Target, a tail assembly chaperone (possibly a single domain of it): MSQTTITINGNQYDLKVTFKFLSAFGIVKNDFENNIETMGNIVMGIVGGDPYALVKALSAMSGKDEETVQSDIENADDLDQVFESVENLLVTSPLTKTTVSKIIKPIKDMFDNMDKKMEEAMADKSLPASSNTPA

Starting design, a minibinder of 74 residues: SRSRRFRFRFLNPFRFYDPEDDTDRELFYIIIFYGGEMVEAFNFDFNVSGLTEEEVRDRAIELAEEKIAELEAQ

Predicted structure:
């Protein structure tokens, strides 16, 4: 069983990928193409650093309501490890790993290429690698 | 006379700013299915500055169909 415990803004989150998680995203039996598309969208948001995707994933993985998760995220110092923990769960969990492993590399490569372009264009390196959704 | 067609689904597009040429771009990630299996995934982006939502959608579909045509020719 794949699970992890993390702390966000001093609050403990027990994260699991369960059928409740799948249901929260509308992943249903016998809808293969929709299920892959939906999983792809989750992974895109997490790898791309979208805080709204993070809130939704954390809520579905922990059972905490989105308002609580939003508050904890908003007051946290650094979300990089939180995003990484969610990504690692999607890659390793039995319910999601087969689909995620097929789609995640091209997604990560795309964001890596964007980061390289930003570094080269900015010269002073003032923009971090995760600039895809600053506002 | 087997006639199976590739099908595709877009993931949610992602808009970003490219400071290298001062453009707003939109990334499309595409999953391609053949025979009920996922067989390909790729992405592309293009400059959407000054384009309407319809123009952006039409261009994305055109690019996806070009890729499908390439796969069908194999």
């Amino acid at each position: 069983m794949s699970q992890t415990t993390i702390t966000i803004n001093g609050n403990q989150y027990d994260l699991k990928v369960t059928f409740k998680f799948l249901s929260a995203f509308g992943i249903v039996k016998n809808d293969f193409e929709n299920n892959i598309e939906t999983m792809g969208n989750i992974v895109m948001g997490i790898v791309g650093g979208d805080p709204y995707a993070l809130v939704k994933a954390l809520s579905a993985m922990s059972g905490k309501d989105e308002e609580t998760v939003q508050s904890d995220i908003e007051n946290a110092d650094d979300l990089d490890q939180v995003f990484e923990s969610v990504e690692n769960l999607l890659v390793t969990s039995p319910l999601t790993k087969t689909t995620v492993s097929k789609i995640i590399k091209p997604i990560k490569d795309m964001f890596d290429n964007m980061d390289k372009k930003m570094e080269e264009a900015m010269a002073d390196k003032s923009l971090p690698a995760s600039s895809n959704t600053p506002a | 006379s087997r006639s199976r067609r590739f099908r595709f689904r877009f993931l949610n597009p992602f808009r970003f700013y490219d400071p290298e040429d001062d453009t707003d771009r939109e990334l499309f990630y595409i999953i391609i299915f053949y025979g009920g299996e996922m067989v390909e995934a790729f992405n592309f982006d293009f400059n959407v500055s000054g384009l309407t939502e319809e123009e952006v959608r039409d261009r994305a579909i055109e690019l996806a169909e070009e890729k499908i045509a390439e796969l069908e020719a194999q």

The site on the target was largely helical and drew on two stretches of the chain. One carried the acidic E33 and E37, along with F32, I36, G40, N41 and M44. The other offered a mostly nonpolar surface that included I103, P106, I107, M110, M114 and M118. The binder faced this site with four strands and their connecting loops. All structures and effects on binding described here were computed, not measured. Each candidate was made from the best design so far, called the parent, and was compared with it.

The first candidate was R7Q. Binder R7, on strand 1, formed a salt bridge with target E33. Computed binding went down, and the starting design remained the parent. Q7 only grazed E33, and binder R9 lost its packing against that glutamate too. Glutamine is polar but shorter than arginine and uncharged, so the missing charge pair was the likely cost.

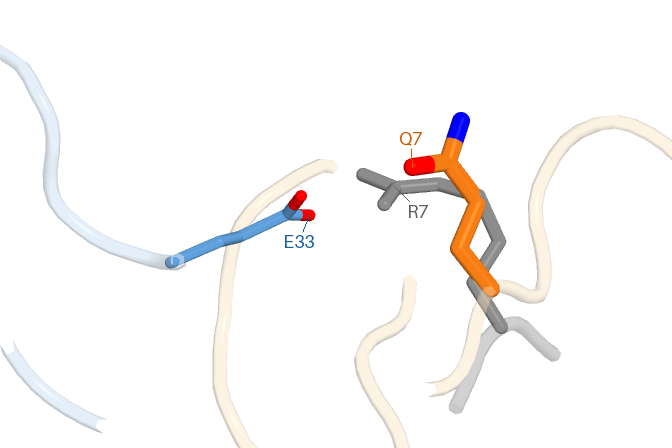
R7Q beside target E33, with the old side chain in gray, the new one in orange and target residues in blue. Here and below, any dashes link polar atoms that lie close in one sampled model; the text counts only contacts that most of the models share.

F42T replaced a phenylalanine on binder strand 4 that had no steady contact with the target. The calculation favored it, and it became the parent. T42 made no steady contact either, although binder R7 now lay against target E33 in addition to pairing with its charge. Threonine suits β-strands and may have helped the sheet settle, but the contacts did not establish a cause.

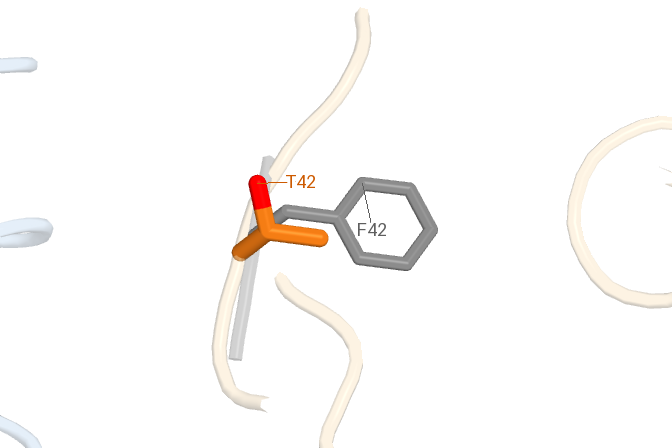
F42T, with no target residue close enough to be drawn.

R7Y+F16L changed both the binder arginine paired with target E33 and a strand 2 phenylalanine that rested on target M114. The pair was expected to reduce affinity greatly and was dropped. No reliable placement on the target emerged. Tyrosine cannot supply a positive charge, and leucine offers less surface than phenylalanine, but the two effects could not be separated.

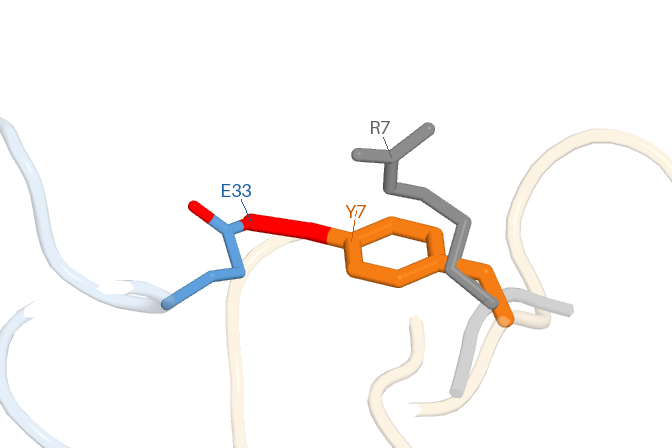
R7Y near target E33.

D18R reversed a charge on binder strand 2, where D18 formed a salt bridge with target K117 in the parent. This candidate was disfavored by the calculation. R18 found no lasting partner on the target. The substitution had removed an attraction and brought a positive charge near a lysine, which probably explained the result.

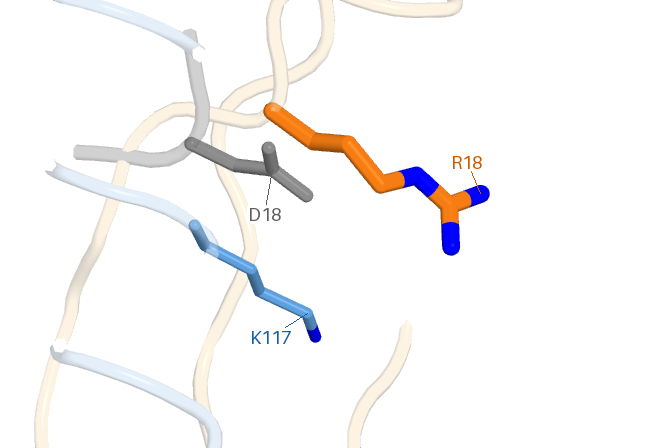
D18R near target K117.

Next came F14Y+F33N. Binder F14, on strand 2, lay against target F111 and M114, while binder F33, on strand 3, covered target F32, E33 and I36. Computed binding fell sharply, and the model could not position the binder with confidence. Both substitutions added polarity at largely hydrophobic contacts, and asparagine also gave up an aromatic ring. Either or both could have been responsible.

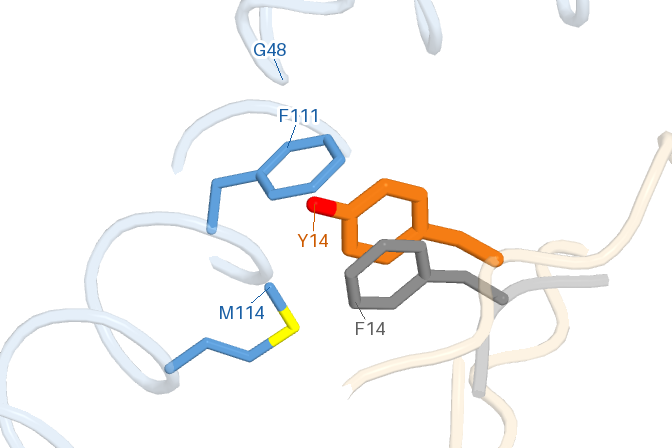
F14Y with target G48, F111 and M114.

R9H altered the strand 1 arginine that lay against target E33 and E37 and formed salt bridges with both. The calculation strongly disfavored it. H9 hydrogen-bonded to both glutamates and stayed against E37, but the salt bridges were gone, and binder R7 lost its packing against E33. Histidine is shorter and mostly neutral at physiological pH. Hydrogen bonds were apparently a poor replacement for a full positive charge.

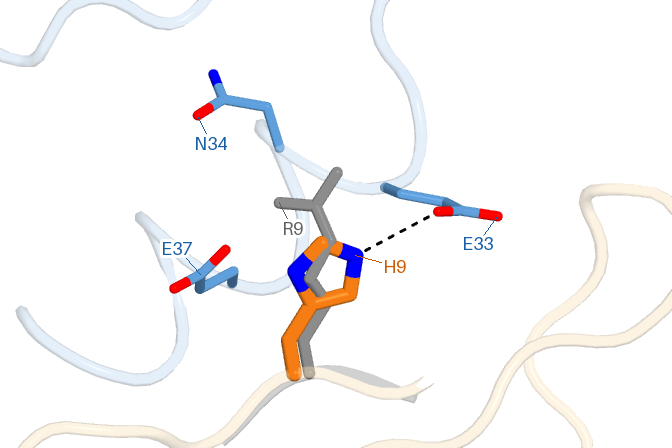
R9H with target E33, N34 and E37.

In L11E, the substitution fell on a binder loop leucine that nestled against target E37, G40, N41 and M44. A large loss of affinity was predicted, and the bound arrangement became uncertain. Glycine leaves room on a helix surface that a leucine can fill. A carboxylate in that space would probably pay for losing its water while also being repelled by target E37.

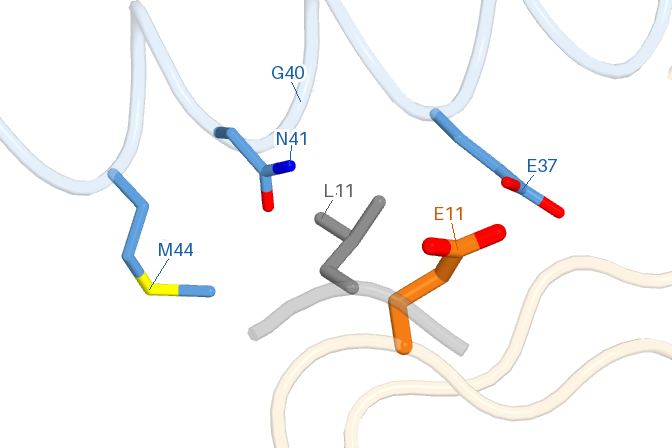
L11E with target E37, G40, N41 and M44.

A41K enlarged a strand 4 alanine that only brushed target K102, I103 and P106. Computed binding went down steeply, leaving no dependable model of the complex. A long, positive side chain may have been crowded in this spot, and the nearby target lysines would have made its charge unwelcome.

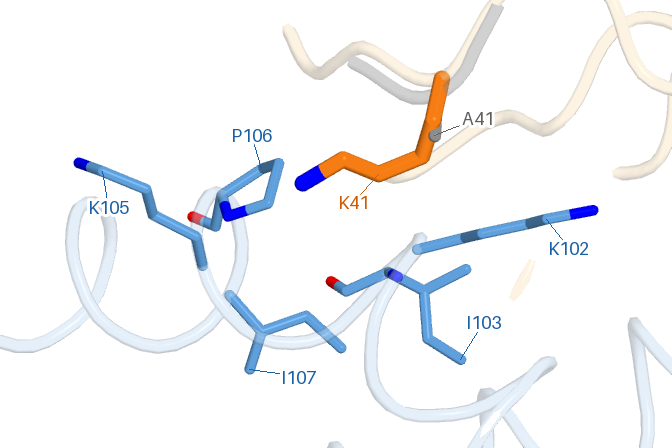
A41K laid onto the parent's pose, with target K102, I103, K105, P106 and I107.

R9S+P19W replaced the binder arginine that bridged target E33 and E37, along with a loop proline that touched target A121. The combination was heavily disfavored by the calculation, and no clear binding mode was found. Serine lacks both the reach and the charge of arginine, so the result was consistent with R9H. The bulky tryptophan might also have disturbed the loop, but its share was unknown.

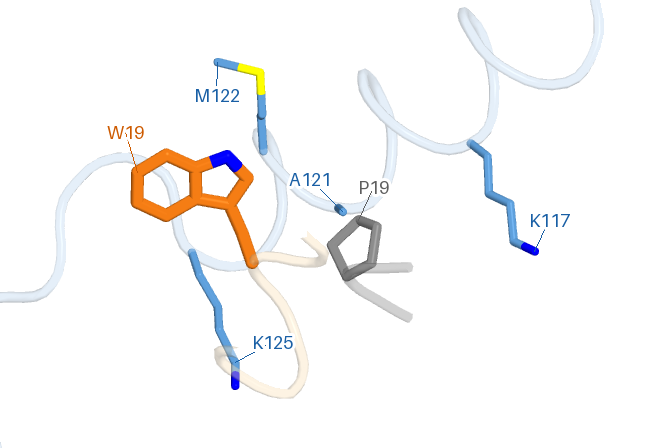
P19W with target K117, A121, M122 and K125.

R7F, this time a single substitution, returned to the binder arginine that lay against target E33 and paired with its charge. It was expected to reduce affinity markedly. The binder could not be placed reliably. Glutamine, tyrosine and phenylalanine at this position had all appeared in disfavored candidates, suggesting that neither neutral polarity nor a ring could stand in for the positive charge.

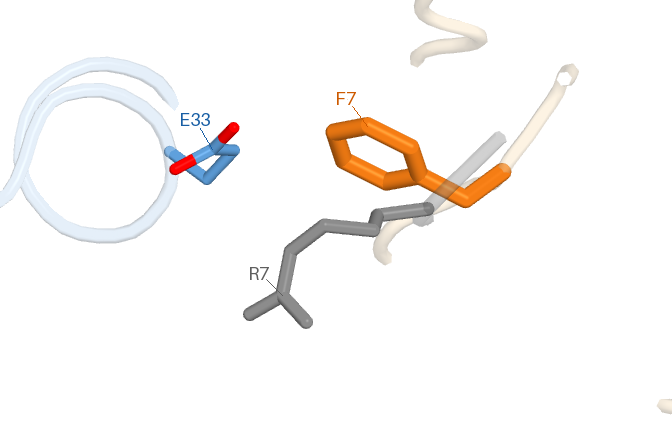
R7F near target E33.

With R9Q, glutamine took the place of the binder arginine that engaged target E33 and E37. Computed binding dropped a long way, and the position of the binder was left unresolved. Glutamine can donate hydrogen bonds, as histidine can, but it cannot offset the charge of the glutamates. The simplest reading of all the variants at position 9 was that this acidic patch needed a cation.

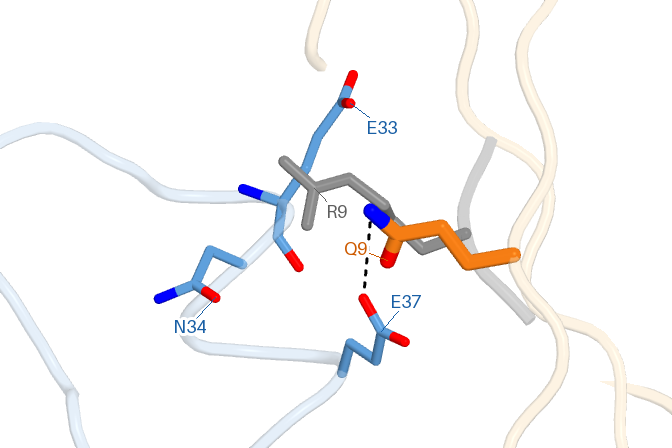
R9Q with target E33, N34 and E37.

F10N+L11A changed neighboring binder residues. F10, on strand 1, had only marginal contact with target E37, whereas L11 fitted against target E37, G40, N41 and M44. The calculation strongly disfavored the pair and gave no trustworthy complex. Alanine would leave much of the leucine's space empty, which, together with L11E, suggested a need for nonpolar bulk. Losing F10 could also have weakened the binder's own fold, so the cost could not be assigned to L11A alone.

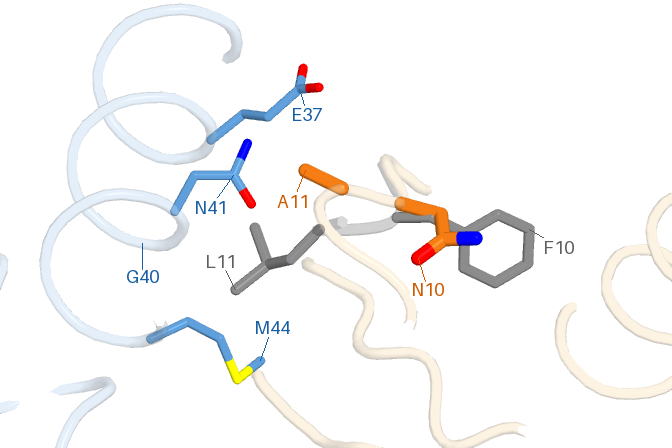
F10N+L11A laid onto the parent's pose, with target E37, G40, N41 and M44.

P19Q+Y29N combined a loop substitution with one on strand 3. Binder P19 touched target A121, and binder Y29 lay against target M44, P106 and I107 while hydrogen-bonding to the backbone of target I103. Computed binding went down substantially. The binder adopted a different pose, in which Q19 touched target K125 and hydrogen-bonded to its backbone, and N29 met target M110. Removing a large ring from the hydrophobic surface may have let the binder shift, though the loss of the rigid proline could have contributed.

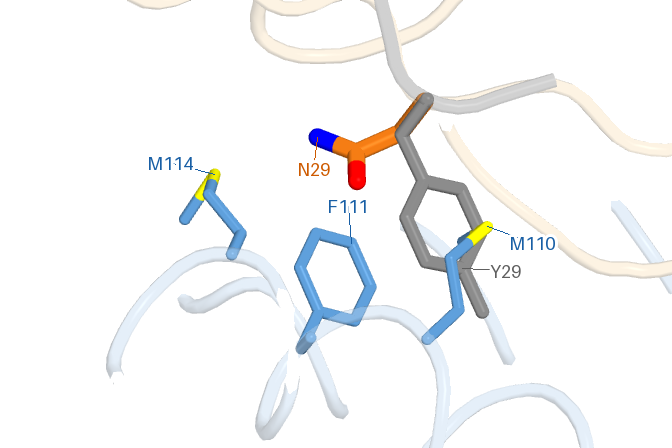
Y29N with target M110, F111 and M114, the old binder laid onto the new pose.

Y17F+Y29F removed the hydroxyl from two binder tyrosines. Y17, on strand 2, had no steady target contact, while Y29 met target M44, P106 and I107 and the backbone of I103. Computed binding went up sharply, and this candidate, which retained F42T, became the parent. F17 just reached target M118. F29 gave up the hydrogen bond and the M44 contact but lay against target P106, I107 and M110, and binder A41 now rested on P106. A fully nonpolar ring may have seated better on this surface, which would also fit the outcome with asparagine at position 29. Neither substitution was tested alone, however, so the gain belonged to the pair.

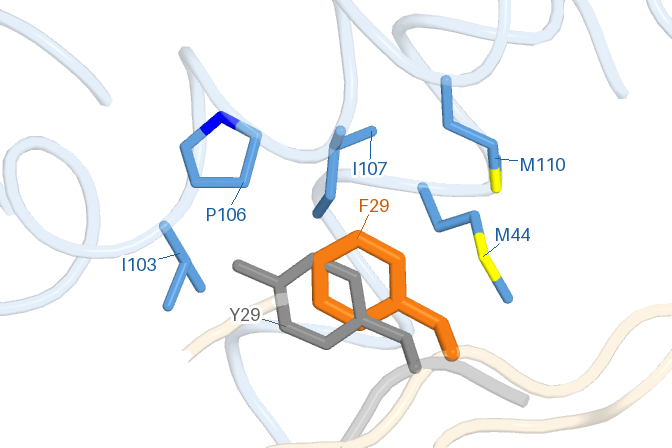
Y29F with target M44, I103, P106, I107 and M110.

F16Y+A41V made modest additions to binder F16, which lay on target M114, and binder A41, which lay on target P106. The candidate was expected to reduce affinity and was not kept. Y16 and V41 retained the same partners, so the contacts did not explain the decline. A hydroxyl near methionine or extra bulk at position 41 might have been unhelpful, the latter in keeping with A41K.

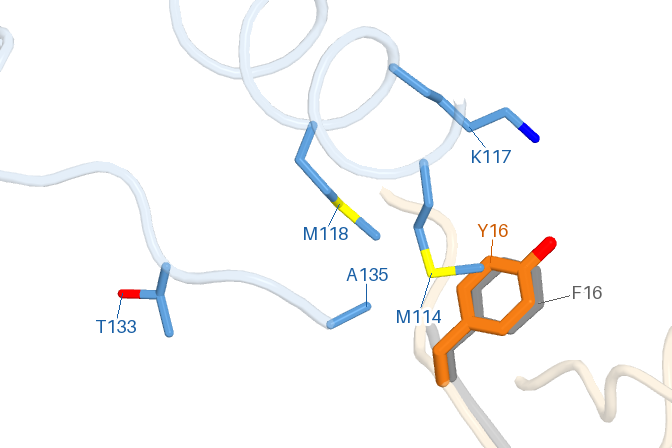
F16Y with target M114, K117, M118, T133 and A135.

S49K+L51K put lysines in a binder loop where neither original residue made steady contact with the target. The calculation disfavored it, and the parent stood. Neither lysine gained a lasting contact, so any effect was presumably indirect, perhaps through the loop's shape or the binder's overall charge.

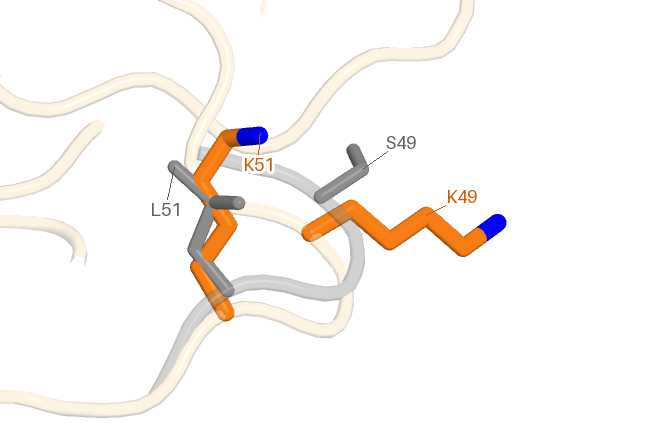
S49K+L51K, with no target residue close enough to be drawn.

The best design overall was therefore Y17F+Y29F+F42T. Its computed binding was far above that of the starting design, and its interface was predicted with confidence.

Final sequence: SRSRRFRFRFLNPFRFFDPEDDTDRELFFIIIFYGGEMVEATNFDFNVSGLTEEEVRDRAIELAEEKIAELEAQ

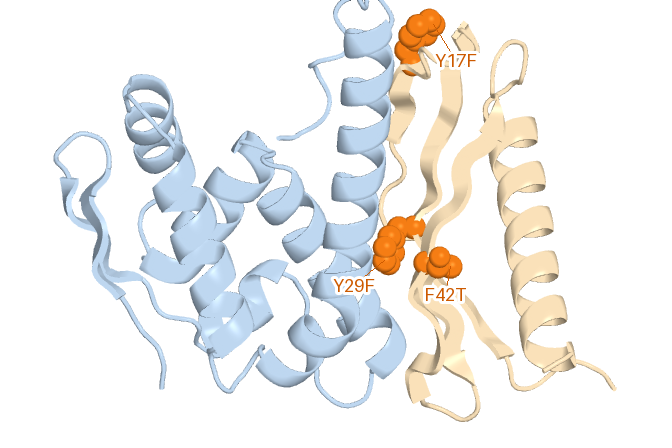
The whole final complex, with the target in pale blue, the binder in pale orange and the side chains that differ from the start as orange spheres.

For this target, the predictions favored positive charge facing the acidic patch and nonpolar side chains over the hydrophobic helical surface. Arginines at binder positions 7 and 9 suited target E33 and E37, and aspartate was preferred to arginine at position 18, near target K117. Binder L11 supplied nonpolar bulk beside target G40 and M44, while binder N12 hydrogen-bonded with target N41. Phenylalanines carried much of the remaining interface, with binder F14 and F16 on target M114, F29 on target P106, I107 and M110, and F33 on target F32 and I36. The evidence for these rings came from paired substitutions, as did the support for F17. Position 41 did best as a small alanine against target P106, and threonine was favored over phenylalanine at position 42 despite making no steady contact.

The calculations argued against neutralizing either arginine, placing a charge at position 11 or 41, or adding the lysine pair at 49 and 51. Less directly, they argued against shrinking the hydrophobic contact residues or making them polar.